Designing a minibinder for a Lachnospira eligens acyltransferase

The binder covers a patch near the start of the target chain, an acyltransferase from Lachnospira eligens, where short hydrophobic strands sit among more polar loops. Its first strand pairs with a target strand, while a loop and a helix lie over the neighboring surface. The structures and binding effects described here are all computed, and none has been measured.

Target sequence: MYISKHCGICIANNGYICLGENNKIGESIDLTAKNNSEIRFGNKVQVRRSGKIYACDFWGINIEKGTTFCKYLYMDSEKSQIYIGEDCMFSHYVKLNVGSHRLINKNDGTDITNPAKVLRSNIEWFRK

Starting binder: QSRQLFLRQISPNRQLIRAEAKTKKGNVFSVEKEVPTSEFSSSVLIETIDELYDKLKEKLKRN

Backbone model:
């Protein structure tokens, strides 16, 4: 397990974070789970530096084992669920937020450079 | 054997950090520590994780 000492980790108002083994959380990553929400990482999840993973208001973020994100990740699951499947590989500047379109990718690992923006939709992404 | 780390706020001023280990036989051992919310940071978390994993190793040796 590697967590940079320069991360911001905030858990408030019945928030919950669960981390599996051998995760790598880079510097300047903010993890926030609040207002009855949760963030769950599987094993061997990697998030490279400078990003935000934010869950709020009864939904959450699941990132399954083996998935990696490069720099400048932005995830915001306010009032919606973001689910990322196993063994996905994402590039830099990935943005997934409230109102994003539901994204279901059944291919073997792909890059997301500009995900669609939708209102109050869940986001699901899978590698096949 | 696998390990999981659980983080949650148990009250406005207390954070809970819990480490769990599941053996190949399916036995589950856990250790936990509470940290004041005002002191909760990634540095404190890293130090606490190391402490909890050492304690968990001790429990695994005895069982």
């Amino acid at each position: 397990m590697y967590i940079s000492k320069h991360c911001g980790i905030c858990i408030a108002n019945n928030g919950y974070i669960c981390l599996g083994e051998n995760n790598k959380i880079g510097e300047s990553i903010d993890l926030t789970a609040k207002n009855n929400s949760e963030i769950r990482f599987g094993n061997k999840v990697q998030v490279r530096r400078s990003g935000k993973i934010y869950a709020c208001d009864f939904w959450g973020i699941n990132i399954e084992k083996g998935t990696t994100f490069c720099k400048y990740l932005y995830m915001d699951s306010e009032k919606s669920q973001i689910y990322i499947g196993e063994d996905c590989m994402f590039s830099h500047y990935v943005k997934l937020n409230v109102g994003s379109h539901r994204l279901i990718n059944k291919n073997d690992g792909t890059d997301i450079t500009n995900p669609a923006k939708v209102l109050r939709s869940n986001i699901e992404w899978f590698r096949k | 054997q696998s390990r999981q780390l659980f983080l949650r706020q148990i009250s406005p001023n207390r954070q809970l950090i819990r480490a769990e280990a599941k053996t190949k036989k399916g036995n589950v051992f856990s250790v936990e520590k509470e940290v004041p919310t005002s002191e909760f940071s990634s540095s404190v978390l890293i130090e606490t994780i190391d402490e909890l994993y050492d304690k968990l190793k001790e429990k695994l040796k005895r069982n």

Each variant is compared with the parent sequence, meaning the best design so far. Swaps are always in the binder, and target residues are marked as such.

What does Q1I+F40L do? Q1 grazes target E21, and F40, in a loop, rests on target I9. Result: the variant is expected to be a weaker binder. Both contacts survive, but L7, S42 and I46 each lose one. The smaller leucine may seat this side of the binder less well.

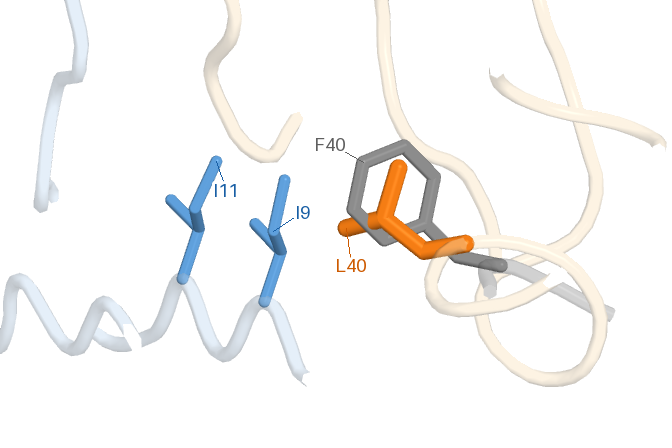
F40L beside target I9 and I11, with the old side chain gray, the new one orange and the target's residues blue. Here and below, any dashes link polar atoms that lie close in one sampled model; the description keeps to bonds found in a majority of the models.

How about Q4K+L7I, both in the first strand? Q4 brushes target C18, L19, G20 and R40, while L7 lies against target I11 and I17 and pairs backbones with the latter. Result: weaker binding is expected. K4 brings a positive charge near target R40, a likely repulsion, and here I7 loses its packing against target I17.

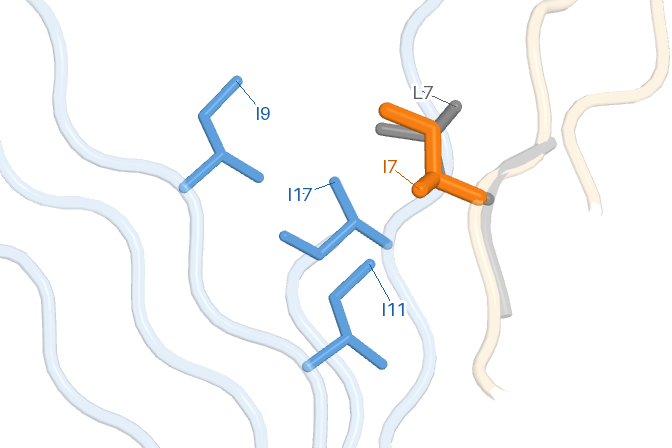
L7I with target I9, I11 and I17.

What happens with L5H+L7E? L5 touches target L19 and hydrogen-bonds to its backbone, and L7 covers the two target isoleucines. Result: this should be a much weaker binder. No reliable binding mode emerges, plausibly because polar side chains are costly to bury against a greasy strand.

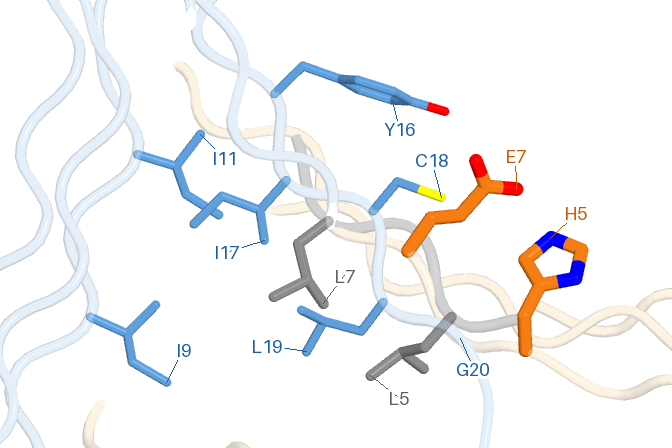
L5H+L7E laid onto the parent's pose, with target I9, I11 and Y16 through G20.

Can the strand take Q4W+R8Y? Q4 has only glancing contacts, and R8 leans on target Y16. Result: a much weaker binder is expected. The model cannot place it with confidence. Two bulky rings may crowd the paired strands, though either could be responsible.

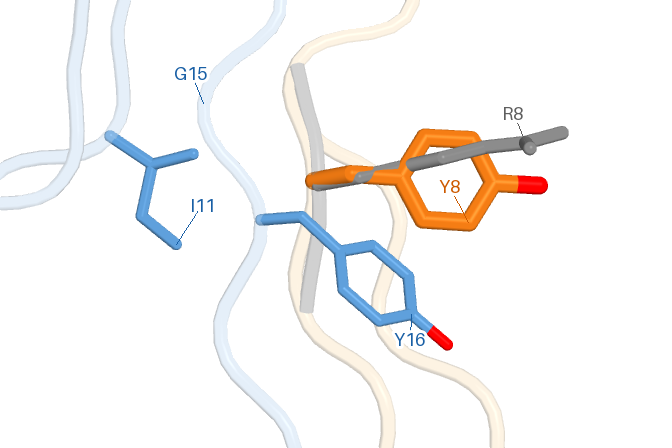
R8Y with target I11, G15 and Y16.

What of R3Q+Q9M? R3 forms a salt bridge and a backbone hydrogen bond with target E21. Q9 touches target I11 and A12 and bonds to the backbone of target I11 and N13. Result: predicted binding is far weaker, with no dependable pose. Glutamine lacks the charge and methionine the polar tip, so both ends of the strand probably lose their hold.

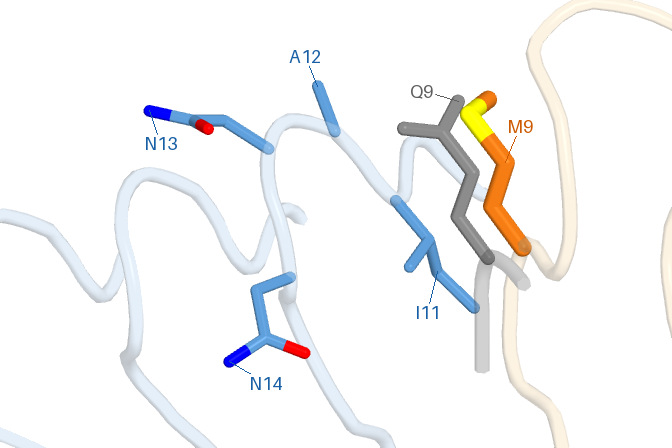
Q9M with target I11, A12, N13 and N14.

How does R3H+I46H fare? R3 pairs with target E21, and I46, in the helix, sits on target I3 and K5. Result: expect a much weaker binder. Its placement is uncertain. Short and mostly neutral, histidine is probably a poor substitute for either a long cation or a hydrophobic side chain.

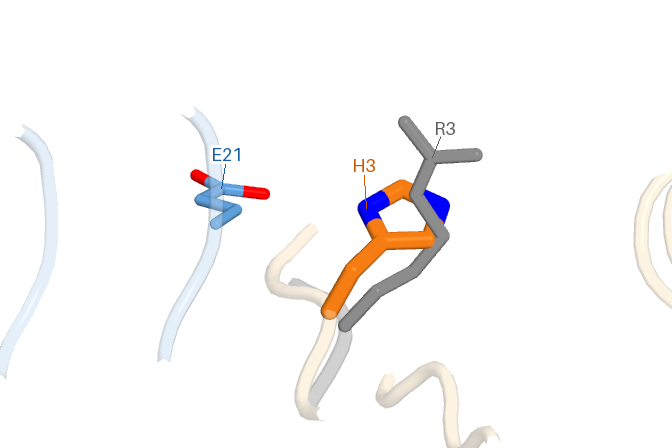
R3H next to target E21.

What follows from Q1N+L45A? Q1 skims target E21, and the helix residue L45 skims target I3 and I9. Result: the pair is expected to make a weaker binder. A45 no longer reaches target I3. R3 and Q9 gain hydrogen bonds, but Q9 slips off target I11 and S42 off target K5, suggesting that the binder shifts.

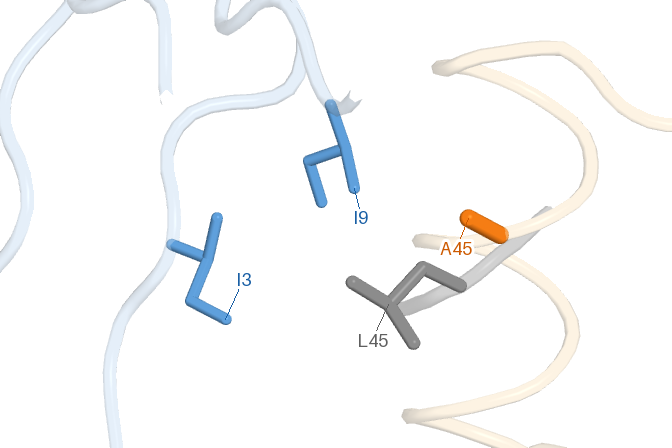
L45A with target I3 and I9.

And R3K+F40L? The old residues meet target E21 and I9, respectively. Result: this variant is expected to bind far more weakly. K3 keeps the backbone bond but forms no salt bridge, and the helix contacts rearrange. Since F40L cost less alongside Q1I, the missing salt bridge is a likely contributor.

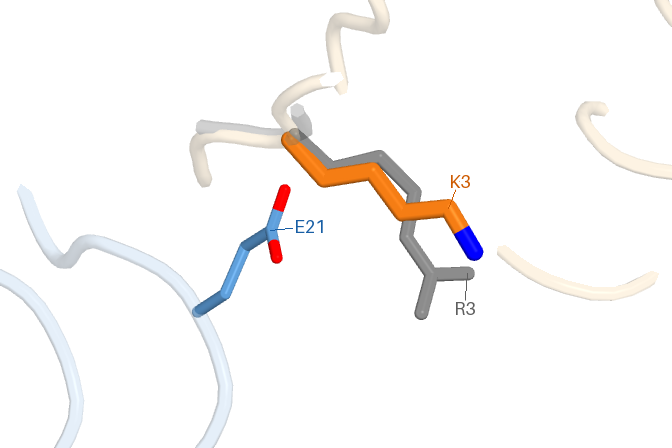
R3K next to target E21.

What does R3Y+F40I+S42Y bring? Besides the contacts of R3 with target E21 and F40 with target I9, it alters S42, which nestles against target K5 and C7 and bonds to their backbone. Result: a far weaker binder is predicted, without a settled pose. The salt bridge is no longer possible, and tyrosine may be too large for position 42.

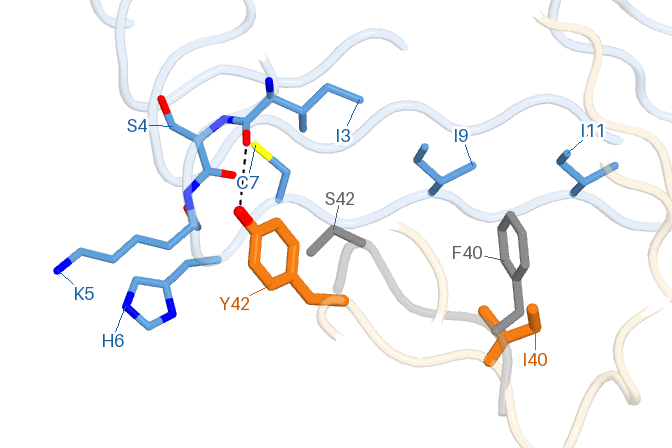
S42Y and F40I with target I3 through C7, I9 and I11.

How does F6L+L7I+Q15I compare? F6 spans target Y16 and C18, L7 covers target I11 and I17, and Q15, in the second strand, bonds to the backbone of target I11. Result: it is expected to be a weaker binder. I7 keeps leucine's contacts and I15 drops the hydrogen bond. L6 misses target C18, so the lost ring may matter.

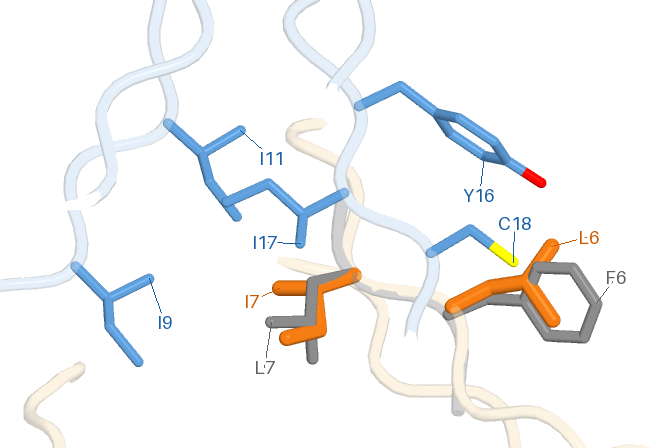
L7I and F6L with target I9, I11, Y16, I17 and C18.

What about S2K+F6L+L7I? The same two strand positions change, along with S2, which just reaches target E21. Result: expected binding is much weaker. L6 again misses target C18, K2 makes no salt bridge, and S42 loosens from target K5 and C7. These changes do not readily explain so large a drop.

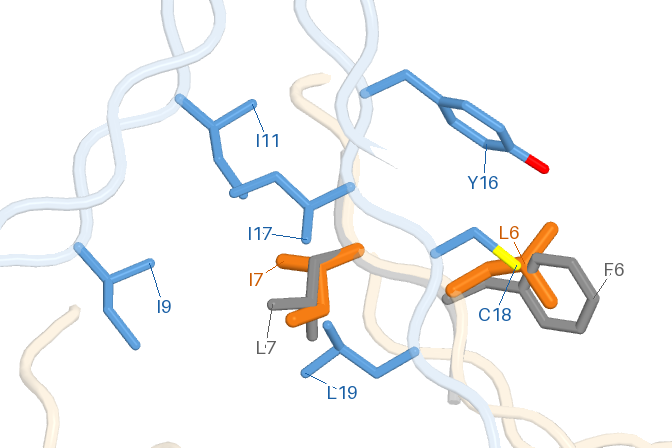
L7I and F6L with target I9, I11 and Y16 through L19.

Where does L7I+Q9D+S42A lead? L7 sits on target I11 and I17, Q9 bonds to the backbone of target I11 and N13, and S42 to that of target K5 and C7. Result: the variant is expected to be a stronger binder, and it becomes the parent sequence. I7 keeps the old contacts, and A42 stays snug without serine's bonds. D9 bonds to the backbone of target N13, N14 and G15. A carboxylate suits the backbone NH groups of a turn, a plausible source of the gain, although no swap is tested alone.

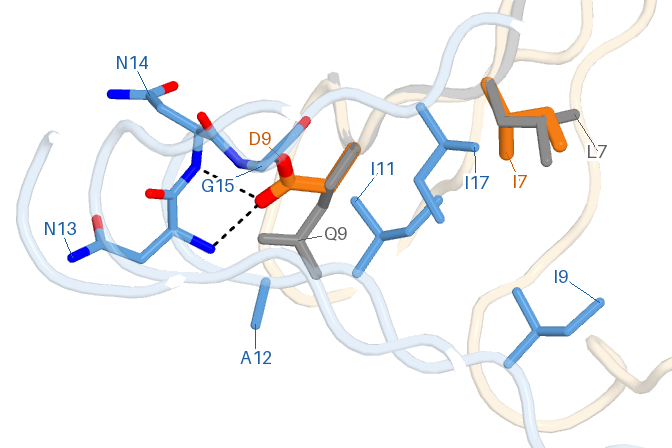
Q9D and L7I with target I9, I11 through G15, and I17.

What does L5I+Q15I do to this parent? L5 packs and pairs with target L19, and Q15 bonds to the backbone of target I11. Result: a stronger binder is expected, so both swaps carry forward. I5 keeps only the backbone pairing and I15 merely grazes target I11, so contacts do not explain the gain. Isoleucine's preference for strands might steady the binder's sheet.

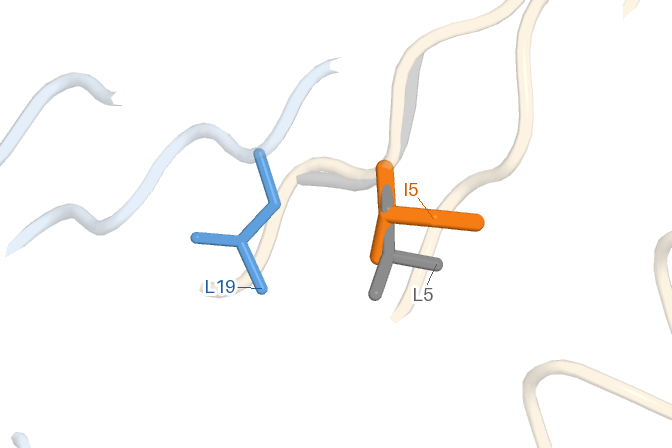
L5I next to target L19.

How about I7V+A42R? I7 covers target I11 and I17, and A42 tucks against target K5 and C7. Result: this is expected to be a weaker binder. The shorter valine loses its packing on target I17. R42 bonds to the backbone of target I3 and S4 but leaves target C7, and I46 comes off target K5, perhaps because arginine displaces the helix.

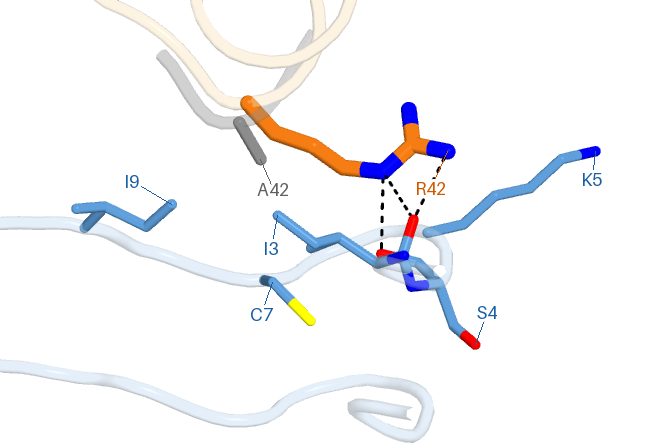
A42R with target I3, S4, K5, C7 and I9.

What comes of F6W+D9S+A42Q? F6 spans target Y16 and C18, D9 grips the target's turn, and A42 meets target K5 and C7. Result: the prediction is a much weaker binder. W6 loses target Y16, and S9 makes none of aspartate's hydrogen bonds. Q42 adds bonds to the target backbone, but I46 again leaves target K5, and the new bonds apparently cannot compensate.

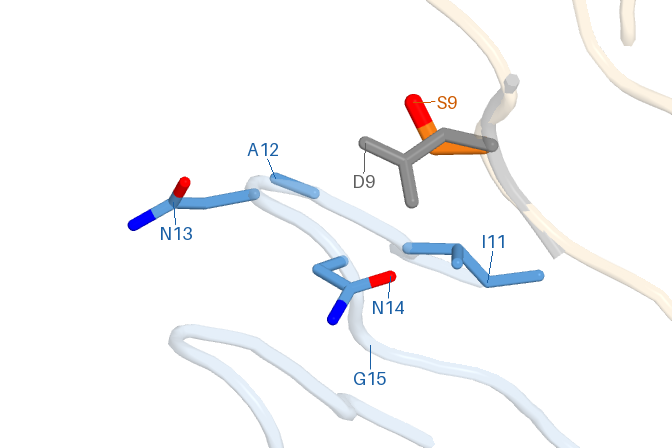
D9S with target I11 through G15.

What about R3N+R8V? These arginines engage target E21 and Y16, respectively. Result: binding is expected to be far weaker. The model finds no trustworthy arrangement. Asparagine cannot form the salt bridge, and valine may be too short to lie along the tyrosine ring.

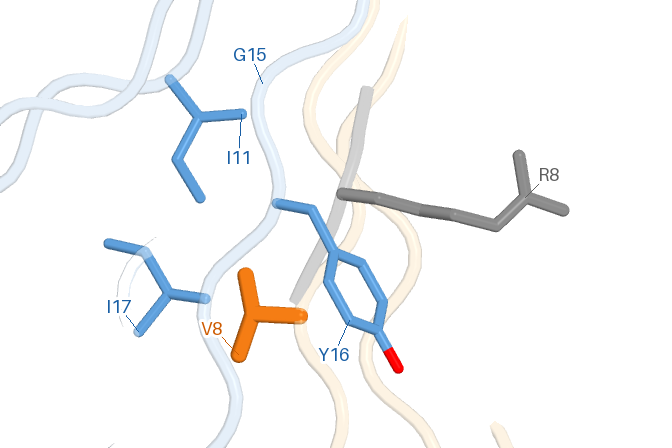
R8V laid onto the parent's pose, with target I11, G15, Y16 and I17.

How does S2D+L45I do? S2 lightly touches target E21, as L45 does target I3 and I9. Result: the swaps are expected to give a weaker binder. I45 settles onto target I9 and F40 gains target I11, but I7 loses its packing on target I17. D2 also puts a negative charge beside target E21, which probably repels it.

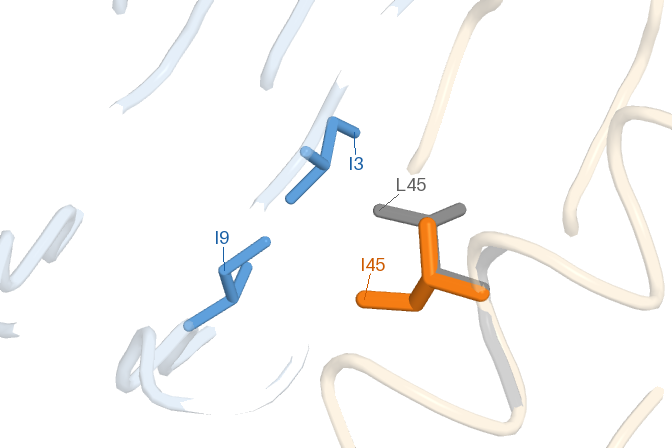
L45I with target I3 and I9.

And I7A+L45E? I7 lies on target I11 and I17, and L45 borders target I3 and I9. Result: a much weaker binder is expected, with no convincing pose. Alanine likely leaves a hydrophobic gap, while glutamate brings a charge to a nonpolar surface.

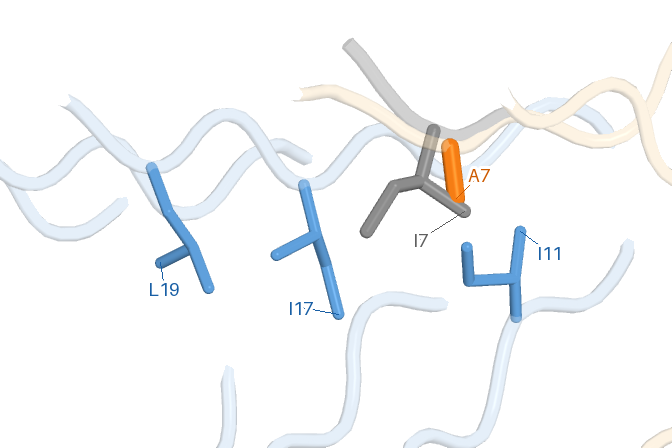
I7A with target I11, I17 and L19.

The best design carries L5I+L7I+Q9D+Q15I+S42A. It is expected to be a much stronger binder than the start, and its interface is modelled with confidence.

Final binder: QSRQIFIRDISPNRILIRAEAKTKKGNVFSVEKEVPTSEFSASVLIETIDELYDKLKEKLKRN

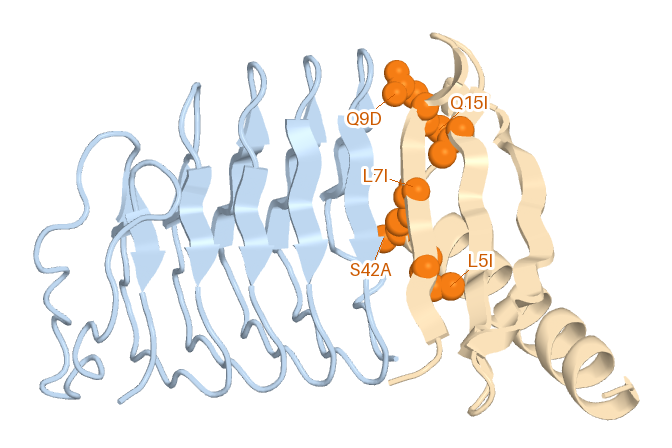
The final complex, with the target pale blue, the binder pale orange and the side chains that differ from the start as orange spheres.

What does this target want? Swaps always came in groups, so each preference is an inference. The predictions favor a strand that pairs with target I17 and L19 through positions 7 and 5, both hydrophobic and best as isoleucine in the designs tried. They favor a polar anchor at each end: arginine at 3 for target E21, and aspartate at 9 for the backbone of target N13 to G15. Between these, F6 and R8 cover target Y16, with F6 also reaching target C18.

Beside the strand, the predictions favor phenylalanine at 40 against target I9, a small residue at 42 against target K5 and C7, and isoleucine at 46 against target I3 and K5. They disfavor replacing R3, even with lysine, shrinking position 7, adding bulk at 42, putting polar groups on the hydrophobic patch, and placing like charges near target E21 or R40.